The target was a predicted nucleotidyltransferase from Microvirga, possibly a single domain of the full protein. Its binding site combined a largely hydrophobic helical surface with neighbouring strands and loops, bordered by polar and acidic side chains.

Target sequence: MKYEATILQNAVLKEAAAFGEKFQSLKTIAIFGSVARGEENPNSDIDIAFEWLKVEEIATKGLLADFQKAQAELEVWKSYLEQQFSRPVSLHLDHPYQLQKDAAEEAILAAIAASPLKIGKAVLAPTASVKSSGAQMLRPLLK

Starting minibinder, 63 residues: MSKRKYRFILRVFAEFADEYRKMGDKEELKKVKELTKEYIKGFYEEYGDEAKDFIEEVKKAMN

The predicted pose of the binder on its target:
Amino acid sequence: MKYEATILQNAVLKEAAAFGEKFQSLKTIAIFGSVARGEENPNSDIDIAFEWLKVEEIATKGLLADFQKAQAELEVWKSYLEQQFSRPVSLHLDHPYQLQKDAAEEAILAAIAASPLKIGKAVLAPTASVKSSGAQMLRPLLK
Amino acid sequence: MSKRKYRFILRVFAEFADEYRKMGDKEELKKVKELTKEYIKGFYEEYGDEAKDFIEEVKKAMN
């Protein structure tokens, strides 16, 4: 596939690919929103969504420490990107607790599958539509 | 860290505990319980009473 990435898209994908390779518990890092569509202005957020291994898989593979390190590094990484690209960064689905009936997660996963450009675990997801995703449903703590 | 992020991470740790109980992995269960205590402490230090009810729910889920 021949996709002509913008300079910003390519730079963000390379950063996300490098971050993703550090952690086995991360499956995919998706760049979406206006940057992924090539429609950004100088103040547009860089929108980043995460696809994690399922908790059962992380547990079975002995990846608790890997997962904990990834979680601890997310805020530092967000700040690093904000400085690197001189714009806000918004993290989405930055947890592996799988949600039922979350339309935002479904849209991100569909957009990952349709991605026109992938660098390692990082994918460009221009087809994702997530603006109305504020209502995530979490599984109850009690069994 | 935001209140939402603390709530998500603590829920995930409870799910890890459930998985390690199913597996019979007592060492990993101990590790996730220790991590949970650390995150509970941080949540309460940062948000106080706003975190209180959720922390009690997590403690029950962790046994």

Nothing was tested at the bench; all structures and changes in binding were computed predictions.

The binder's first helix supplied most of the starting interface, laying Val12, Phe13 and Phe16 around target Phe67. From its second helix, Val32 and Leu35 met target Leu64. Each design was made from the best sequence so far, called the current lead.

## Design 1

Arg11→Gln + Asp18→Glu + Glu28→Asp was expected to reduce affinity. Binder residue 11 left target Tyr97 for Leu138, Leu141 and a hydrogen bond to the Arg139 backbone, while binder Ile9 and Glu15 lost their packing. The two acidic positions had little or no contact either way, and no single substitution could be blamed.

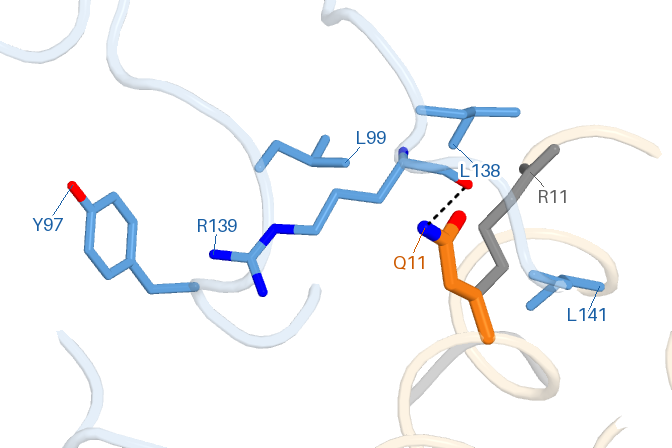
Arg11→Gln near target Tyr97, Leu138, Arg139 and Leu141, with the old side chain gray, the new one orange and target residues blue. Only one of the repeated predictions is pictured each time, with dashes for its possible hydrogen bonds; the discussion ignores those that don't recur across predictions.

## Design 2

For Tyr39→Phe, in the second helix, a large reduction in affinity was predicted. The substitution removed only a hydroxyl, and both rings merely grazed target Gln68. Binder Ile9 lost contact with target Gln71 and new contacts appeared elsewhere, but these shifts did not readily explain so large an effect.

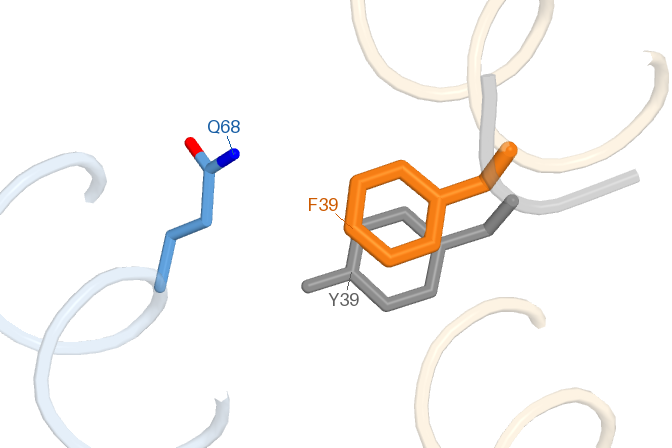
Tyr39→Phe beside target Gln68.

## Design 3

Phe16→Gly was expected to reduce affinity sharply. The ring had rested against target Val55, Ile58, Ala59, Leu64 and Phe67, and without it the binder could not be placed reliably. Glycine probably left this hydrophobic patch uncovered and may also have loosened the first helix.

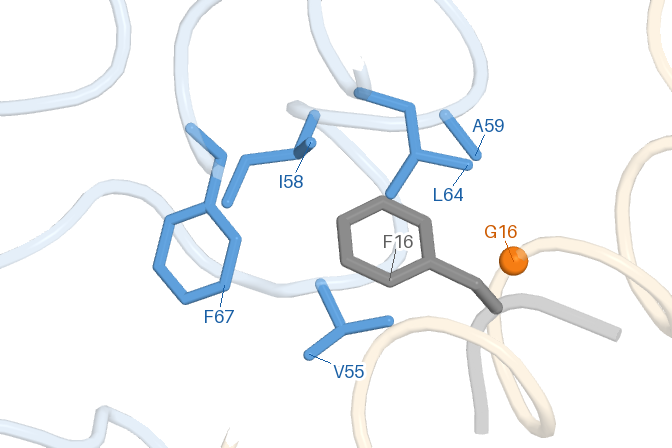
Phe16→Gly among target Val55, Ile58, Ala59, Leu64 and Phe67.

## Design 4

With Phe16→Lys, predicted affinity again fell steeply, and no dependable binding arrangement emerged. Lysine suits a helix but ends in a charge, which is costly to bury. The patch apparently needed a nonpolar side chain, and length alone was insufficient.

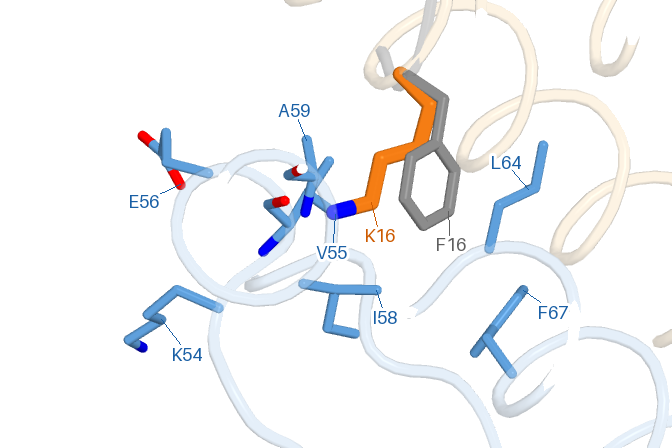
Phe16→Lys overlaid on the earlier design's pose, near target Val55, Ile58, Leu64 and Phe67.

## Design 5

Arg11→Lys was expected to leave affinity essentially unchanged. This first-helix residue exchanged packing against target Tyr97 for Leu138 and Leu141, suggesting that its original contact was replaceable. The starting sequence remained the current lead.

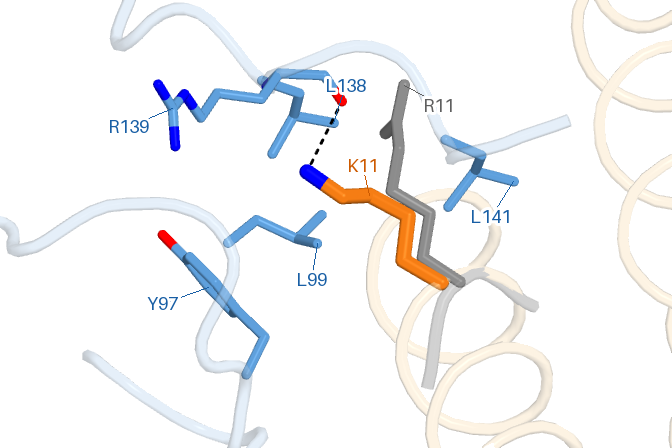
Arg11→Lys with target Tyr97, Leu138 and Leu141.

## Design 6

A severe loss of affinity was predicted for Leu35→His. Leucine had reached from the second helix to target Leu64 and Gln68, whereas the variant's placement was uncertain. A flat, polar imidazole was probably a poor replacement for aliphatic packing.

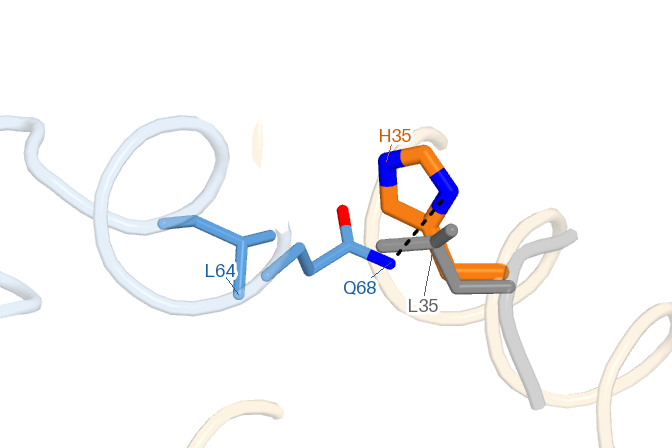
Leu35→His beside target Leu64 and Gln68.

## Design 7

Together, Arg4→His + Glu15→Phe + Phe16→Trp were expected to reduce affinity greatly. In the current lead, Arg4 had no stable partner, Glu15 touched target Val55 and Tyr97, and Phe16 covered the hydrophobic patch. The variant gave no trustworthy complex. Two enlarged neighbours may have crowded the interface, although their effects were not separated.

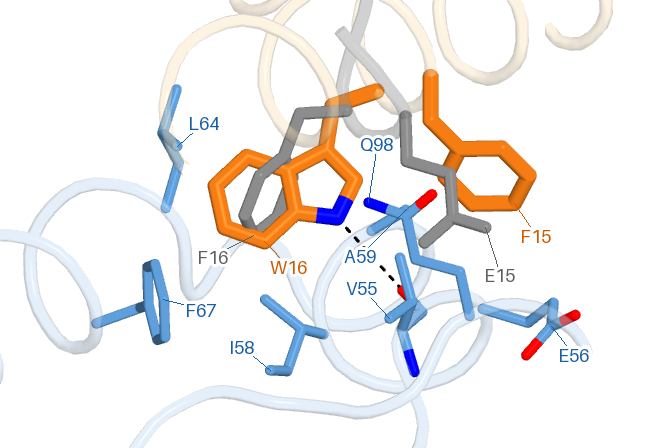
Phe16→Trp + Glu15→Phe near target Val55, Ile58, Leu64 and Phe67.

## Design 8

Ile40→Ala was expected to enhance affinity and was carried forward. Neither side chain at this second-helix position made lasting contact with the target, and binder Val12 lost its packing against target Tyr97. The contacts therefore did not explain the gain. Alanine may have favored the helix or altered how the binder packed internally.

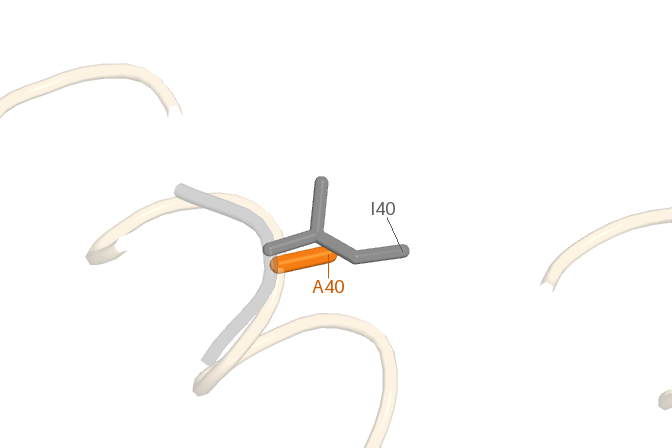
Ile40→Ala, with no target residue near enough to show.

## Design 9

Predicted affinity hardly moved with Arg11→Val + Tyr39→Arg + Phe54→Tyr, and the set was not kept. In the current lead, Tyr39 packed against and hydrogen-bonded to target Gln68; arginine did neither. Binder Val11 only brushed target Tyr97, and residue 54 in the third helix stayed unengaged. Binder Phe13 and Val32 also lost packing, so the contacts left the neutral result unexplained.

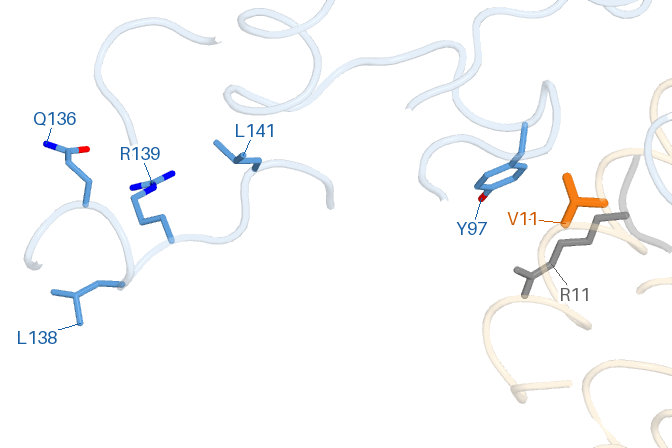
Arg11→Val near target Tyr97, Leu138 and Leu141.

## Design 10

Lys5→Arg, early in the first helix, was expected to enhance affinity and joined Ala40 in the current lead. Lysine had formed a salt bridge with target Asp94. Arginine instead paired with target Glu75, hydrogen-bonded to the side chain and backbone of Gln71, and lay against Leu74 and Leu93. Its broad guanidinium group probably helped by engaging several acceptors while preserving the positive charge.

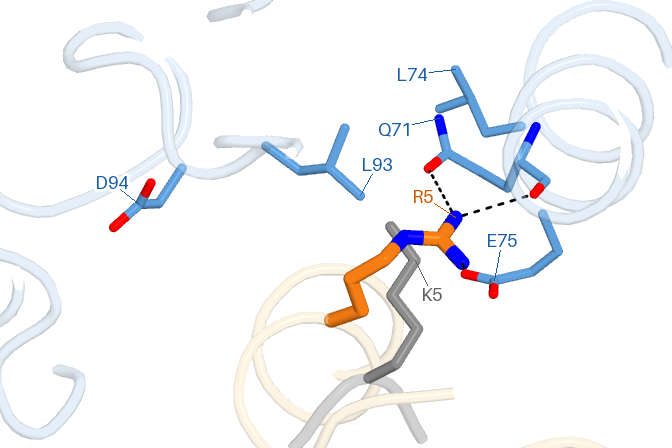
Lys5→Arg among target Gln71, Leu74, Glu75, Leu93 and Asp94.

## Design 11

In this new background, Tyr39→Phe was again expected to reduce affinity strongly. Both the hydrogen bond and the packing with target Gln68 disappeared. That was unlikely to be the whole cause: phenylalanine had also been costly when the contact was marginal, and design 9 had lost these interactions without a net penalty.

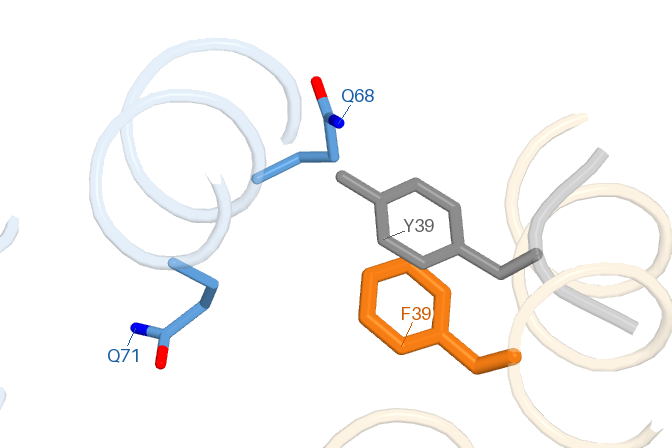
Tyr39→Phe with target Gln68 and Gln71.

## Design 12

Enhanced affinity was predicted for Phe13→Tyr + Phe16→Leu + Glu28→Asp, and all three entered the current lead. Binder Tyr13 kept target Phe67 and added Leu64, while the smaller Leu16 gave up those two partners but retained target Val55, Ile58 and Ala59. Binder residue 28 still only skimmed target Leu64.

Elsewhere, binder Arg4 engaged target His92 and Asp94, and binder Phe8 reached target Tyr97, although binder Arg5 and Tyr39 lost their hydrogen bonds to the target's Gln71 backbone and Gln68, respectively. Positions 13 and 16 may have shared the hydrophobic surface more comfortably, but the gain belonged to the combination.

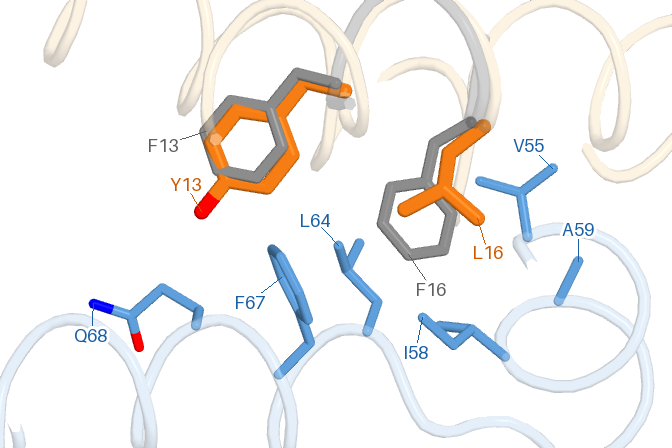
Phe16→Leu + Phe13→Tyr against target Val55, Ile58, Ala59, Leu64 and Phe67.

## Design 13

Phe8→His was expected to reduce affinity drastically. From the first helix, phenylalanine had nestled among target Trp52, Phe67, Asp94 and Tyr97. Histidine lost the aromatic partners and lay along the target's loop, hydrogen-bonding to the backbones of Leu93 and His95. These polar bonds apparently could not repay the lost hydrophobic packing.

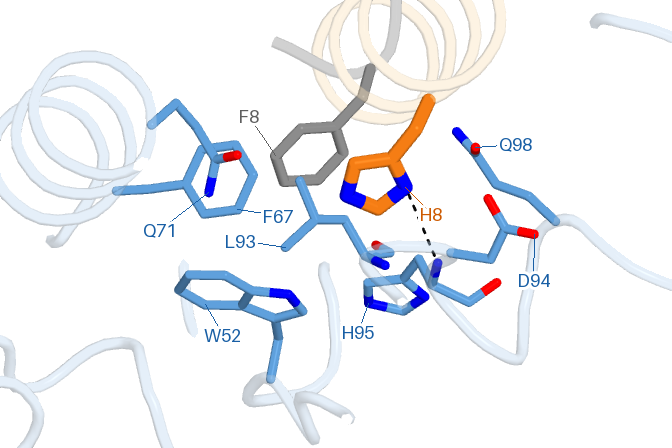
Phe8→His near target Trp52, Phe67, Leu93, Asp94 and His95.

## Design 14

No appreciable change in affinity was expected from Asp53→Glu, and it was not retained. This third-helix substitution preserved the charge, and neither side chain consistently reached the target.

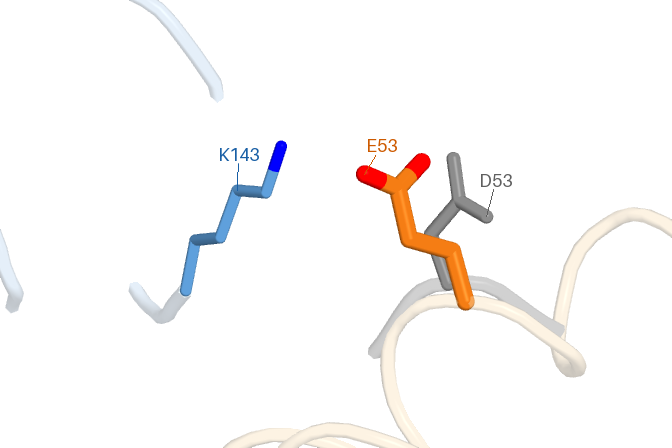
Asp53→Glu with target Lys143.

## Design 15

Asp28→Pro lowered the predicted affinity. Both residues made only glancing contact with target Leu64, but farther away binder Arg4 and Arg5 lost their salt bridges to target Asp94, while contacts with target Leu93 appeared. Proline's constrained backbone may have altered the second helix and shifted how the binder sat.

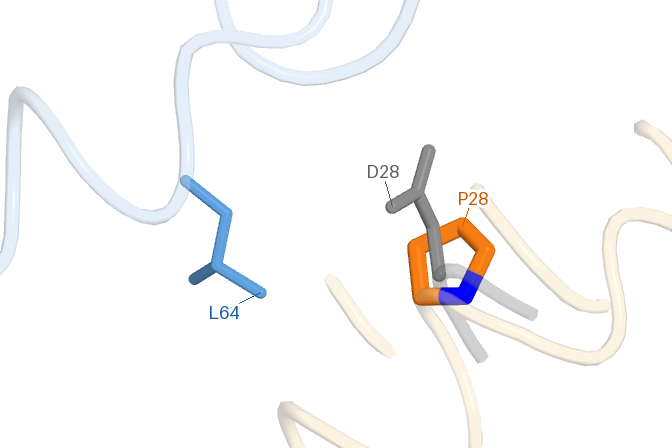
Asp28→Pro beside target Leu64.

## Design 16

With Ile9→Asn, affinity was expected to drop greatly. Asparagine kept the first helix's contact with target Gln71 and added a hydrogen bond, but binder Arg5 lost its own bond to that residue, and binder Met1 and Arg4 lost packing. The new amide may have competed with arginine while paying a penalty for shedding water.

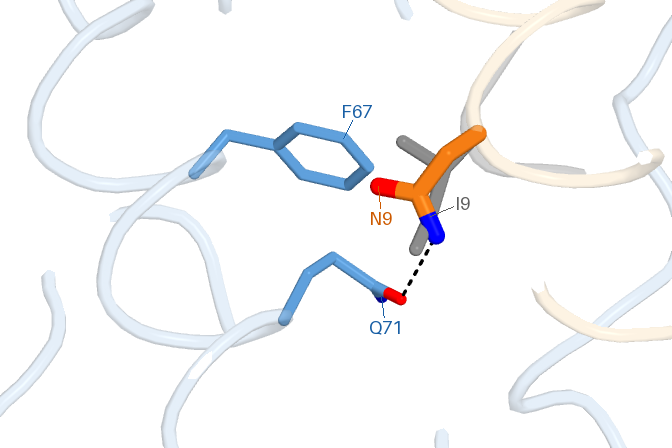
Ile9→Asn with target Phe67 and Gln71.

## Design 17

Phe8→Ala + Glu15→Ala + Phe54→Tyr was expected to reduce affinity. Binder residue 8 lost the target's aromatic cluster and touched His95 and Leu138 instead. Binder Ala15 still met target Val55, and binder Tyr54 gained target Leu141. Removal of the Phe8 ring was a plausible cause, consistent with design 13, but was not isolated here.

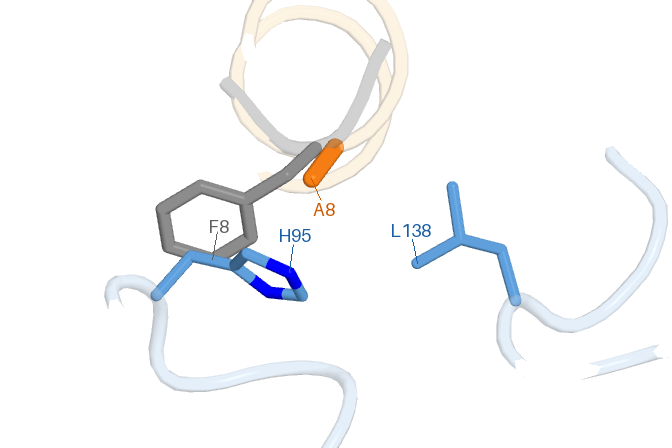
Phe8→Ala near target His95 and Leu138, with the old binder overlaid on the new pose.

## Design 18

Much lower affinity was predicted for Arg7→Tyr + Glu15→Trp + Val32→Gln. Binder Arg7 had lacked a regular partner, whereas Glu15 and Val32 had leaned on target Val55 and Leu64, respectively. The variant could not be positioned with confidence, leaving added bulk at 15 and added polarity at 32 as possible explanations only.

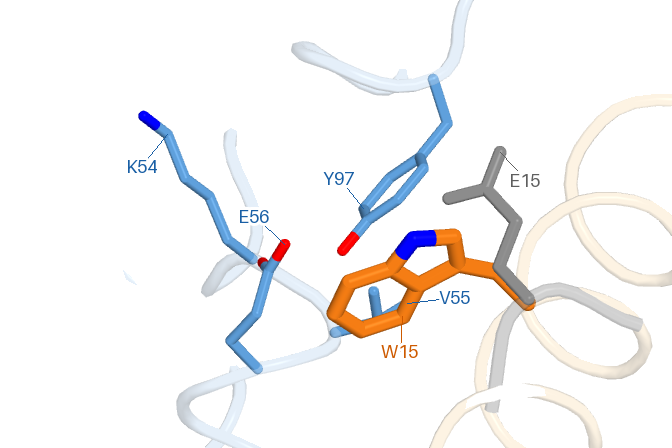
Glu15→Trp overlaid on the earlier design's pose, near target Lys54, Val55, Glu56 and Tyr97.

## Design 19

Arg5→Met was expected to reduce affinity. Methionine packed against target Leu74 and Leu93 but could not reproduce arginine's hydrogen bond to Gln71 or its salt bridges to Glu75 and Asp94. Neighbouring binder Arg4 also lost its salt bridge. Nonpolar contact alone seemed insufficient at this acidic edge.

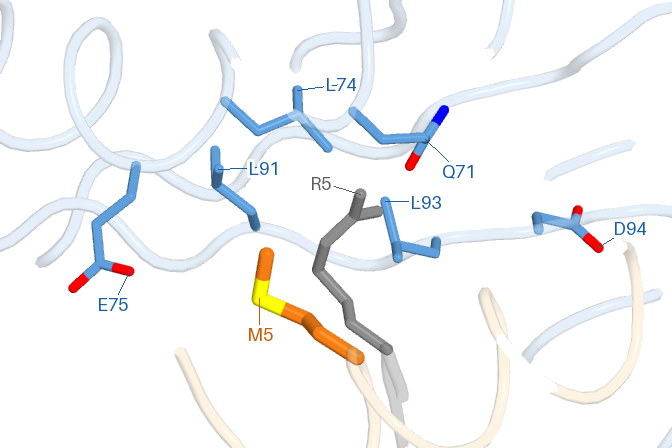
Arg5→Met among target Gln71, Leu74, Glu75, Leu93 and Asp94.

## The resulting binder

Design 12 was the best overall, with a confidently modelled interface and an expected affinity far above that of the starting sequence. It carried Lys5→Arg + Phe13→Tyr + Phe16→Leu + Glu28→Asp + Ile40→Ala.

Final sequence: MSKRRYRFILRVYAELADEYRKMGDKEDLKKVKELTKEYAKGFYEEYGDEAKDFIEEVKKAMN

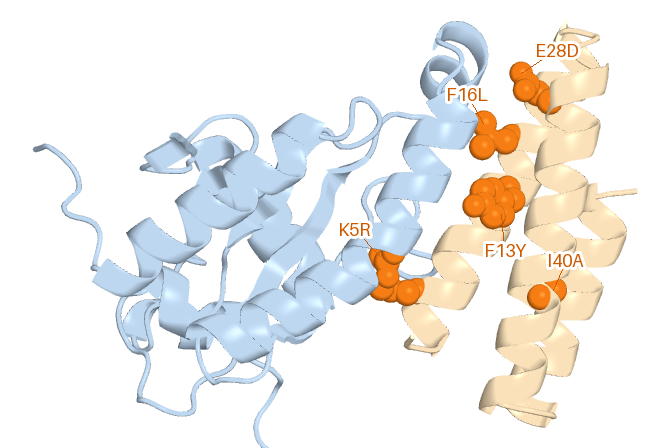
The final complex, with the target pale blue, the binder pale orange and side chains that differ from the start as orange spheres.

The predictions favored a first helix with a largely hydrophobic face: Phe8 against target Trp52, Phe67 and Tyr97, nonpolar Ile9 and Val12 beside it, an aromatic residue at 13, and leucine or phenylalanine at 16 over target Val55, Ile58 and Ala59. The binder's aliphatic Val32 and Leu35 extended this surface across target Leu64. At the acidic edge, arginine was preferred at binder position 5, reaching target Gln71, Glu75 and Asp94. Alanine at binder position 40 and tyrosine over phenylalanine at 39 were also favored, for reasons the contacts did not settle.

The predictions disfavored glycine or lysine at binder position 16, polar replacements at 8, 9 and 35, methionine at 5 and proline at 28. Large aromatics at 15 were suspect, though tried only in combinations. New hydrogen bonds did not make up for the loss of a well-placed hydrophobic side chain.